# A nanobody against a bacterial glycosyltransferase

The surface this nanobody covered centered on a beta strand with exposed aromatic side chains, flanked by helices and arginine-rich loops. It belonged to a glycosyltransferase from Alphaproteobacteria, or possibly one domain of that enzyme. All structures and outcomes described here were predicted by a model, and none was measured.

Target sequence: MRHLVILAKAPHLGAVKCRLGRDIGSLAALQFYERNLRLTLRRLSRDRRWRTSLAITGAPTRWSNITPRNVQIMEQGHGDLGDRMRRVMEAMPSGPVIIIGSDIPNISHHDIYNAFSELGRTDMVLGPALDGGFWLIGEARRRPLPPIFKNVRWSSQYTLKDTLDNLDYRHTYSFIRKLLDVDDGKSYDIWRKTNKKYNL

Starting nanobody: EVQLVESGGGLVQPGGSLRLSCVGSGRTLSTYNMGWYRQAPGQEPEFLARITKRGTTNYADSVKGRFTISRDLAKSTVYLQMDYLKPEDTAVYYCNAISVELADQAWGQGTQVTVSS

Co-folded model of the target and the binder:
Amino acid sequence: MRHLVILAKAPHLGAVKCRLGRDIGSLAALQFYERNLRLTLRRLSRDRRWRTSLAITGAPTRWSNITPRNVQIMEQGHGDLGDRMRRVMEAMPSGPVIIIGSDIPNISHHDIYNAFSELGRTDMVLGPALDGGFWLIGEARRRPLPPIFKNVRWSSQYTLKDTLDNLDYRHTYSFIRKLLDVDDGKSYDIWRKTNKKYNL
Amino acid sequence: EVQLVESGGGLVQPGGSLRLSCVGSGRTLSTYNMGWYRQAPGQEPEFLARITKRGTTNYADSVKGRFTISRDLAKSTVYLQMDYLKPEDTAVYYCNAISVELADQAWGQGTQVTVSS
Repeated sequence: MRHLVILAKAPHLGAVKCRLGRDIGSLAALQFYERNLRLTLRRLSRDRRWRTSLAITGAPTRWSNITPRNVQIMEQGHGDLGDRMRRVMEAMPSGPVIIIGSDIPNISHHDIYNAFSELGRTDMVLGPALDGGFWLIGEARRRPLPPIFKNVRWSSQYTLKDTLDNLDYRHTYSFIRKLLDVDDGKSYDIWRKTNKKYNL
Repeated sequence: EVQLVESGGGLVQPGGSLRLSCVGSGRTLSTYNMGWYRQAPGQEPEFLARITKRGTTNYADSVKGRFTISRDLAKSTVYLQMDYLKPEDTAVYYCNAISVELADQAWGQGTQVTVSS
């Protein structure tokens, strides 16, 4: 069985999209985050080619009413982003696992299917973000990987490179298309102008 | 983006040799790590060989000593020389190019190699 996990923060004013909130206002940032998360959950959880889970930080009860009933809610737990992603991957039943963030507004079911297809050929798949991070990471889980999140500079232009530097030549990886994270006023303006035609 | 086309597959007898070529276009190959993979029917895909952008080579244990990866950057071509071929080498062979700096990747269409008497 293929597993998709969406990482998210419970949406409280001032707790999500702090950089974006400084640029466009805290309420606008929260509304953008909440709408994007809801649309992503609906779009991706409808696809029967995988099982969708929502892994959250913060108080989970706020979102139980808007999460599709076929989506299991779980906690990320403590630690840095690497600790939380490792824990989430290890909690999944057998089969390939893909984790995506909640900051990417234009993720389609085609993107997720393509990522699972790449895991048919390589141990890992990554969706690069324009800022030097990744919006998607997945493991085929056919064999153990080394600790891929050791010494990663999170929230930096080096995040993707540091993650891949933990692999040796025996472990393979592939990329899918690059996407824009929306996490400040500049990237929000780029997204808004690009998606103005579609009222996204 | 970079595009890859493999050639040189075919039927060969056990103990024989075959040279695969992978021609790249669209971008120079000098910035890419290049690799060869194979997949037989009903089997998982297998990494075979890599040549990094700096020219360092790596091989899977299953082919070390029999297969040699090389490149000719002037011809935008990567090669896989396969010697002492065995029936278990029968598979579709794929070329791959990947650049972390560009966050870019391509696969070729694959070329069939059949080792049979």

Numbering runs sequentially along each chain, without an antibody scheme. The nanobody ends at position 117, and every residue named with a higher number is the target's. Each variant was made from, and compared with, the best design so far, called the parent.

## CDR2 and CDR3 along the loop and strand

The first variant had valine in place of Arg50, a CDR2 residue that lay against the target's Tyr169 and hydrogen-bonded to its backbone. It ranked worse, and the model could not place it reliably. Valine cannot make that bond, which may have mattered in this parent.

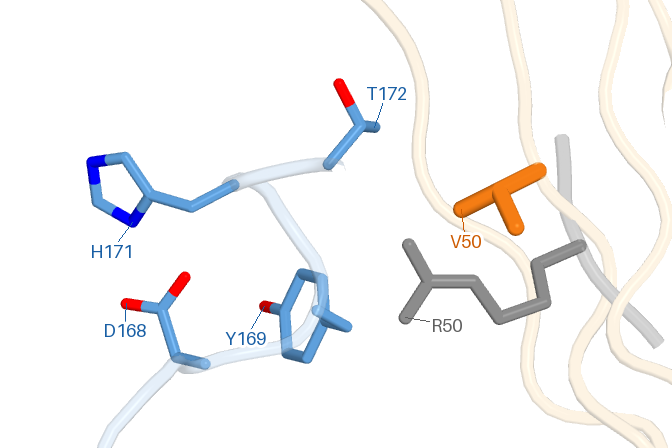
Valine in place of Arg50 near Tyr169 and Thr172, with the old side chain gray, the new one orange and target residues blue. Dashes in these pictures mark polar contacts in a single prediction; the text follows the consensus of the predictions, so the two can differ.

Next came isoleucine in place of Tyr59, which grazed Tyr169, and arginine in place of Gln105, a CDR3 residue that rested on Ser174 and hydrogen-bonded to the Phe175 backbone. This pair was far less likely to bind, by the model, and its position was uncertain. Arginine may have been too long beside the strand, though either mutation could have been responsible.

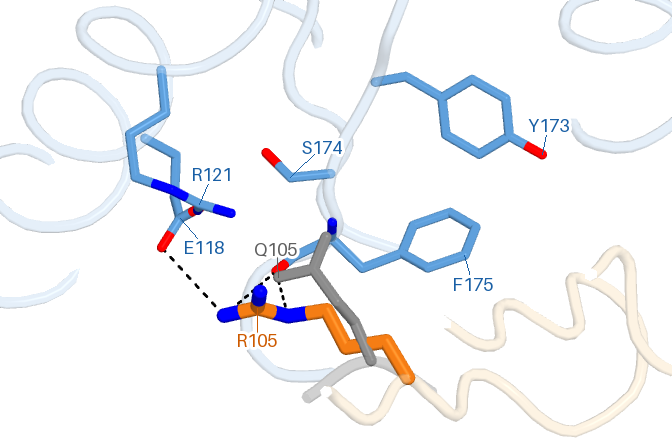
Arginine in place of Gln105, with the target's Arg121, Ser174 and Phe175.

Lysine in place of Arg50 revisited the contact with Tyr169. The ranking was essentially unchanged. Lysine kept both the packing and the backbone hydrogen bond, so one long, positive side chain apparently substituted for another.

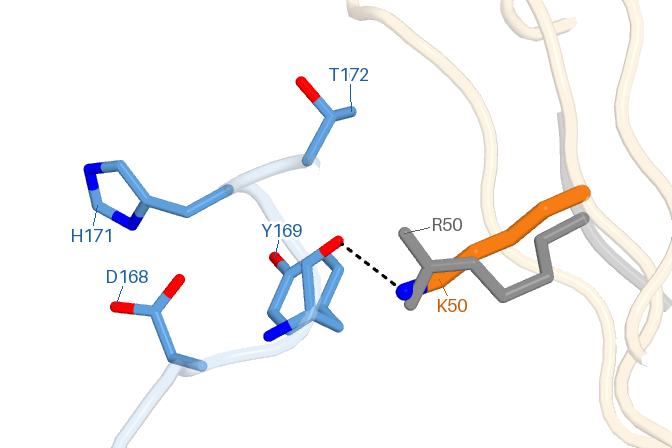
Lysine in place of Arg50, near the target's Tyr169 and Thr172.

Asn58 in CDR2 also leaned against Tyr169. With arginine in place of Asn58, the modelled interaction got much weaker, and no dependable binding arrangement emerged. The site may have had little room for a long, charged residue.

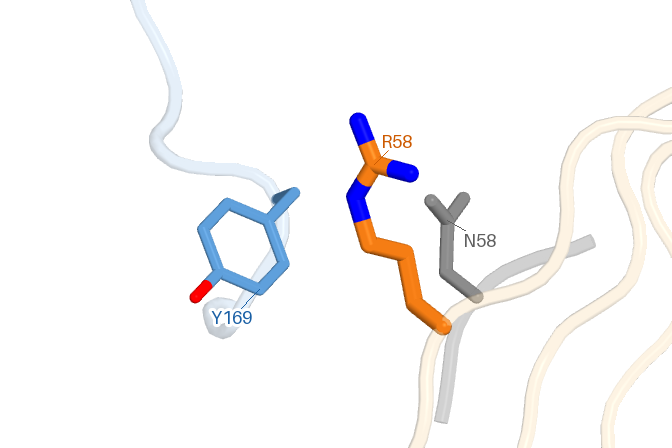
Arginine in place of Asn58, beside the target's Tyr169.

Another variant combined isoleucine in place of Val100, which nestled against Lys161, Leu164 and Tyr173, with lysine in place of Gln105 on the strand. It ranked far worse and could not be docked with confidence. Crowding at the helix and a new charge by the strand were both plausible causes.

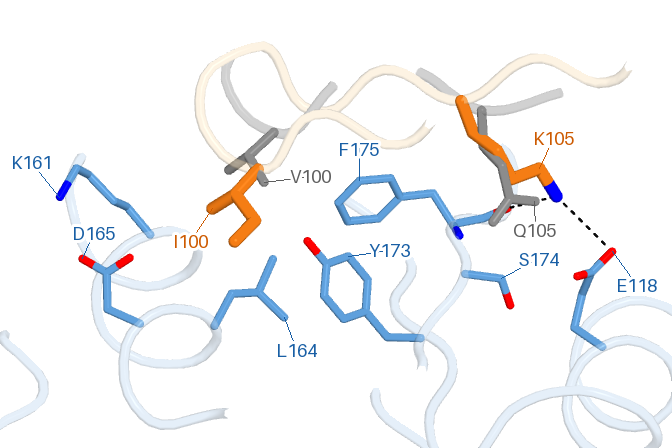
Isoleucine in place of Val100 and lysine in place of Gln105, with the target's Lys161, Leu164 and Tyr173 to Phe175.

Glycine in place of Ser99, which only brushed Phe175, came with serine in place of Ala103, which contacted Pro128, Phe175 and Lys178. The modelled interface deteriorated sharply, leaving the placement in doubt. Glycine could have loosened CDR3, or serine could have brought a hydroxyl into a largely nonpolar spot.

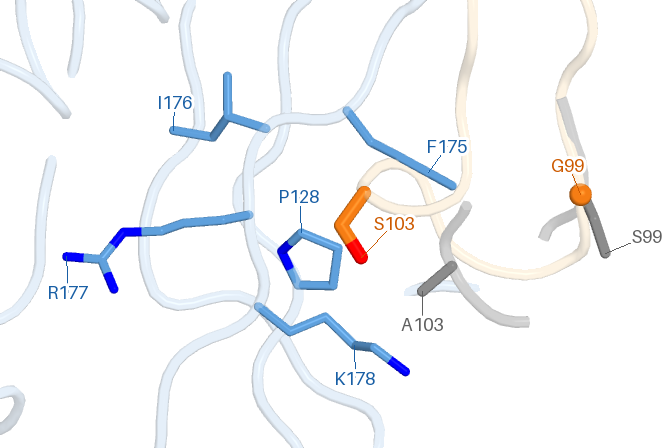
Serine in place of Ala103 and glycine in place of Ser99, overlaid on the parent's pose near the target's Pro128, Phe175 and Lys178.

Ile98 sat against the rings of Tyr173 and Phe175, while Asp104 just reached Phe175. Methionine in place of Ile98, together with valine in place of Asp104, ranked far worse. The model found no convincing orientation. Flexible methionine may have fitted the rings less well, but its effect was not isolated.

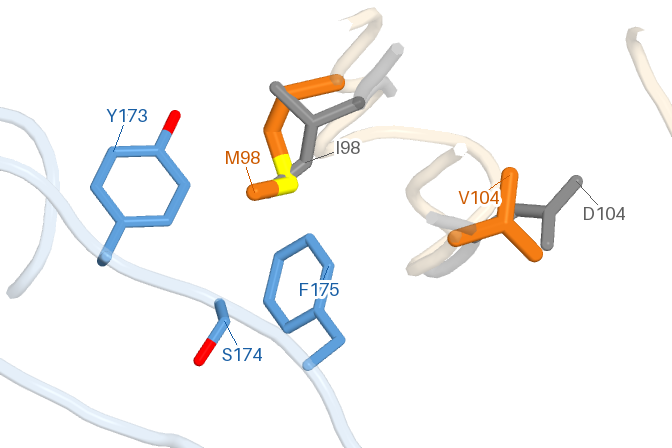
Methionine in place of Ile98 and valine in place of Asp104, along the target's Tyr173, Ser174 and Phe175.

Tyrosine in place of Asn58, at the Tyr169 contact, was paired with arginine in place of Asp104, at the edge of Phe175. By the model, this variant was less likely to bind, and its location was unresolved. Bulk at position 58 was again a suspect, as was the charge reversal at 104.

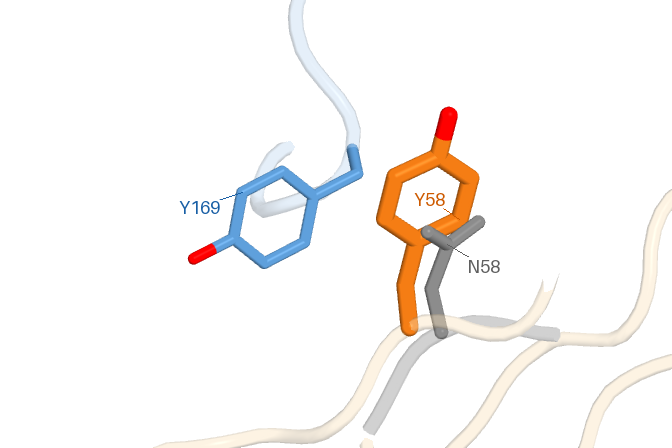
Tyrosine in place of Asn58, next to the target's Tyr169.

## CDR3 beside the strand and helix

Serine in place of Gln105 shortened the residue that met Ser174 and the Phe175 backbone. The modelled interface improved, and this variant became the parent. Serine kept the hydrogen bond to Phe175, and the framework's Trp107 gained one to Ser174, while Arg50 lost its bond to Tyr169. A smaller side chain probably let the nanobody settle differently against the strand.

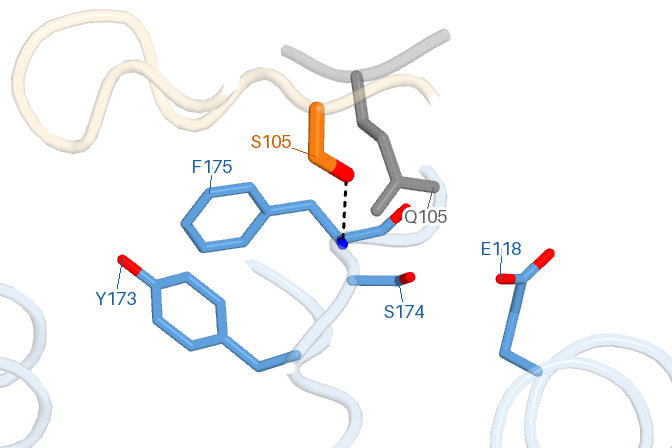
Serine in place of Gln105, beside the target's Tyr173, Ser174 and Phe175.

In this parent, Val100 lay against Lys161 and Leu164, and Leu102 skimmed Lys178. Alanine in place of Val100, with valine in place of Leu102, made the modelled interaction weaker. Alanine made only glancing contacts, and Val102 still just reached Lys178. Ala103 gained contact with Phe175, but Trp107 lost its bond to Ser174. Reduced packing against the helix was a likely contributor.

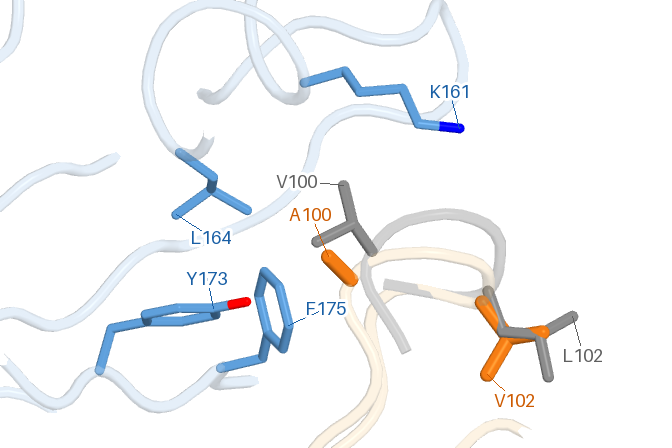
Alanine in place of Val100 and valine in place of Leu102, with the target's Lys161, Leu164, Tyr173 and Phe175.

Tryptophan in place of Ser99 put a large ring where there had been only a light touch on Phe175. The variant ranked far worse. Tryptophan hardly engaged the target either, and although Ala103 gained contact with Phe175, Val100 came away from Leu164. The bulk may have distorted CDR3.

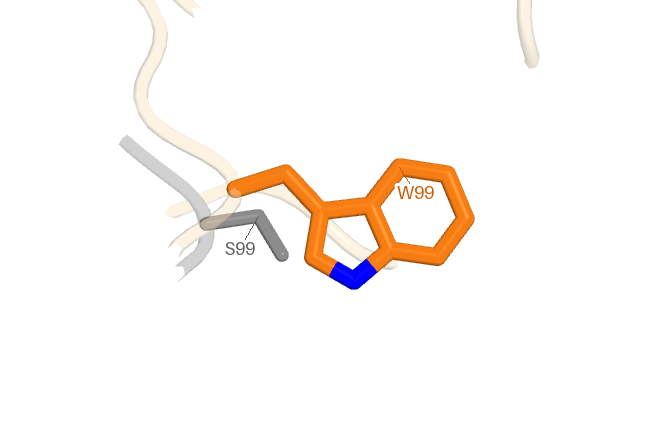
Tryptophan in place of Ser99, with no target residue close enough to be drawn.

Methionine in place of Ser105 changed the residue hydrogen-bonded to the Phe175 backbone. Binding became less likely, by the model. Methionine lay against Ser174 and Phe175, but that bond disappeared, along with Trp107's bond to Ser174. The added nonpolar contact apparently did not compensate.

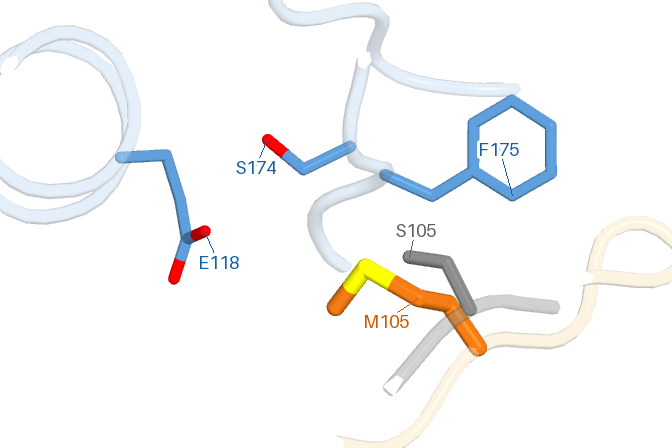
Methionine in place of Ser105, near the target's Glu118, Ser174 and Phe175.

At the same backbone contact, leucine in place of Ser105 ranked far worse, with no trustworthy placement. Its branched, nonpolar side chain was probably even harder to accommodate than methionine's.

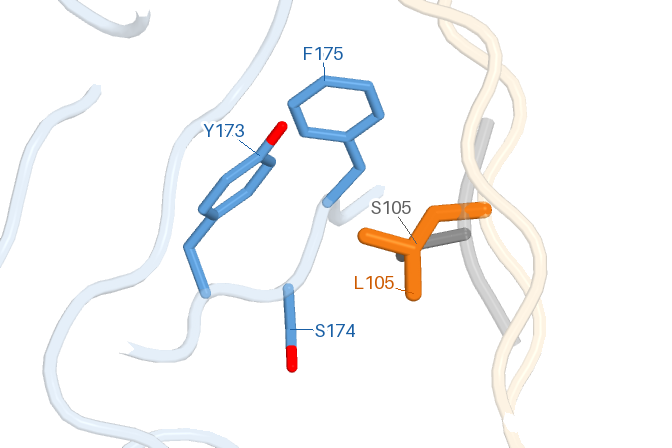
Leucine in place of Ser105, beside the target's Tyr173, Ser174 and Phe175.

## The Tyr169 loop and the aromatic strand

Threonine in place of Asn58 altered the CDR2 contact with Tyr169. The modelled interaction got stronger, making this the new parent. Threonine kept that contact. Over in the framework, Glu44 met Arg143 and the Pro45 backbone hydrogen-bonded to it, although Glu44 also neared the like-charged Asp123. Compact threonine may have allowed a small shift of the whole nanobody, but the local contacts did not explain the gain.

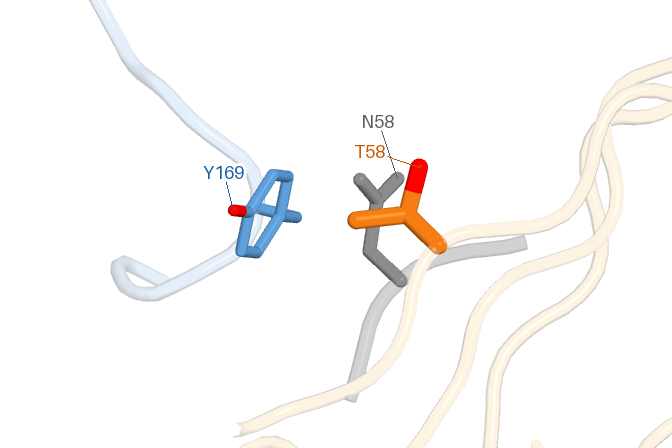
Threonine in place of Asn58, beside the target's Tyr169.

Aspartate in place of Ile98, which rested on Tyr173, was tested with valine in place of Ala103, which touched Pro128. The modelled interface deteriorated badly, and the model lost confidence in the arrangement. A carboxylate suits an aromatic face poorly, and valine may have crowded Pro128.

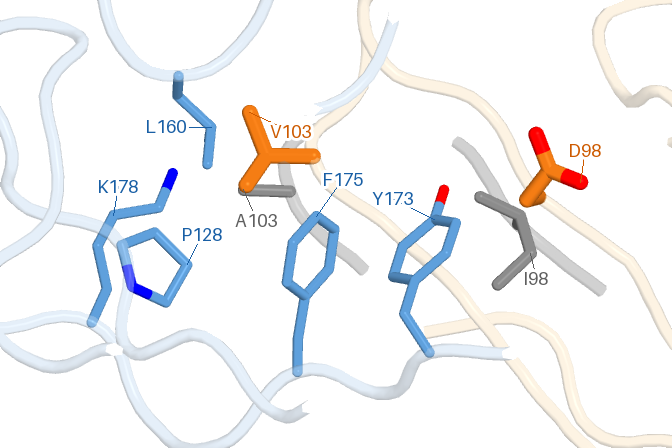
Valine in place of Ala103 and aspartate in place of Ile98, with the target's Pro128, Tyr173 and Phe175.

Valine in place of Arg50 returned, now with alanine in place of Asp104. In this parent, Arg50 touched Tyr169 without a hydrogen bond, and Asp104 grazed Phe175. The variant ranked better, and both mutations were carried forward. Each new residue kept its predecessor's contact, the framework's Phe47 met Arg170, and Ala103 gained contact with Phe175. Trp107 lost its bond to Ser174, so that bond was evidently dispensable. Valine may have cost less now that Arg50 had no hydrogen bond to lose, or Ala104 may have supplied the gain.

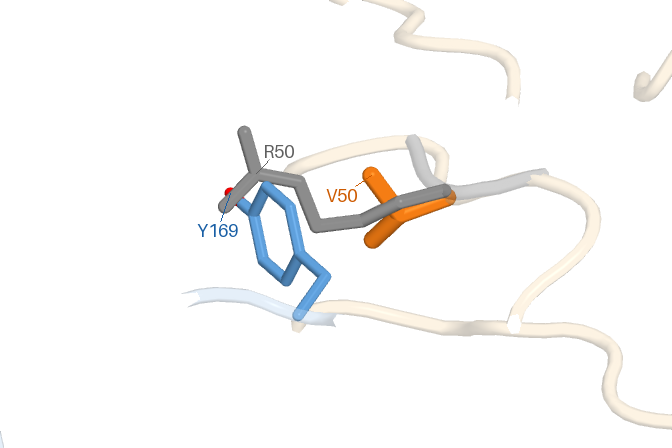
Valine in place of Arg50, next to the target's Tyr169.

Phenylalanine in place of Ser99 enlarged a residue still at the fringe of Phe175. By the model, it was far less likely to bind, and no reliable complex emerged. As with tryptophan, a large ring probably disturbed the loop.

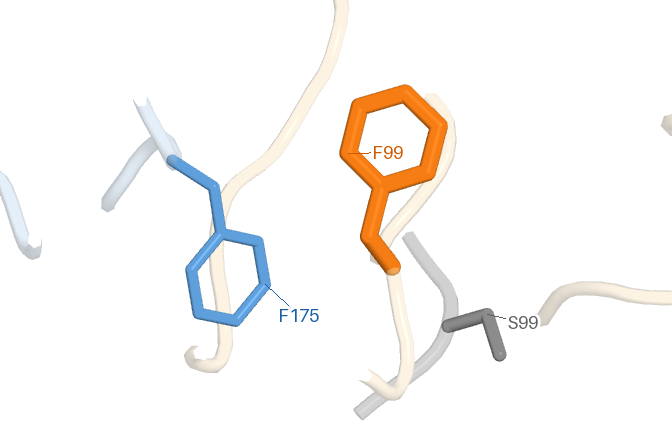
Phenylalanine in place of Ser99, overlaid on the parent's pose near the target's Phe175.

## The whole interface

The best design carried Val50, Thr58, Ala104 and Ser105. It ranked far better than the start, and its interface was predicted with confidence.

Final nanobody: EVQLVESGGGLVQPGGSLRLSCVGSGRTLSTYNMGWYRQAPGQEPEFLAVITKRGTTTYADSVKGRFTISRDLAKSTVYLQMDYLKPEDTAVYYCNAISVELAASAWGQGTQVTVSS

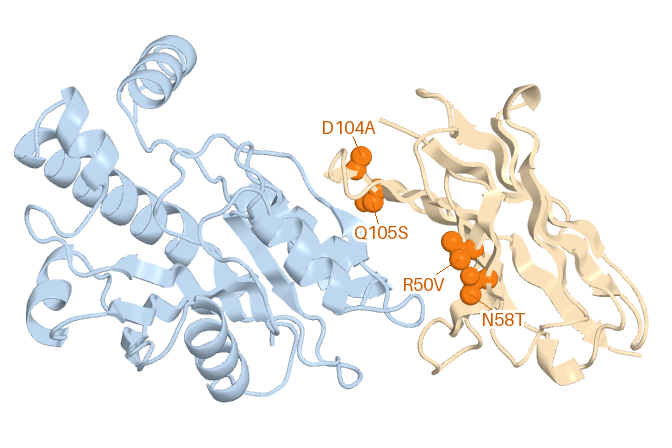
The final complex, with the target pale blue, the nanobody pale orange and side chains that differ from the start as orange spheres.

The predictions favored compact side chains around the target's Tyr169: threonine at 58 and, alongside the other retained mutations, valine at 50. In CDR3, they favored small, polar serine at 105, hydrogen-bonded to the Phe175 backbone. They also supported keeping the nonpolar contacts of Ile98 with Tyr173, Val100 with Lys161 and Leu164, and Ala103 with Pro128 and Phe175, although these positions were changed only in pairs.

The framework, never mutated, carried the rest of the modelled interface. Tyr37 and Trp107 hydrogen-bonded to the backbones of Tyr169 and Tyr173, respectively, and Phe47 lay against Tyr169 and Arg170. Glu44 formed a salt bridge with Arg142, and the Pro45 backbone bonded to Arg143.

The model disfavored aromatic rings at 99, arginine at 58, and methionine or leucine at 105. Paired mutations also cast doubt on tyrosine at 58, positive charge at 105 and negative charge at 98.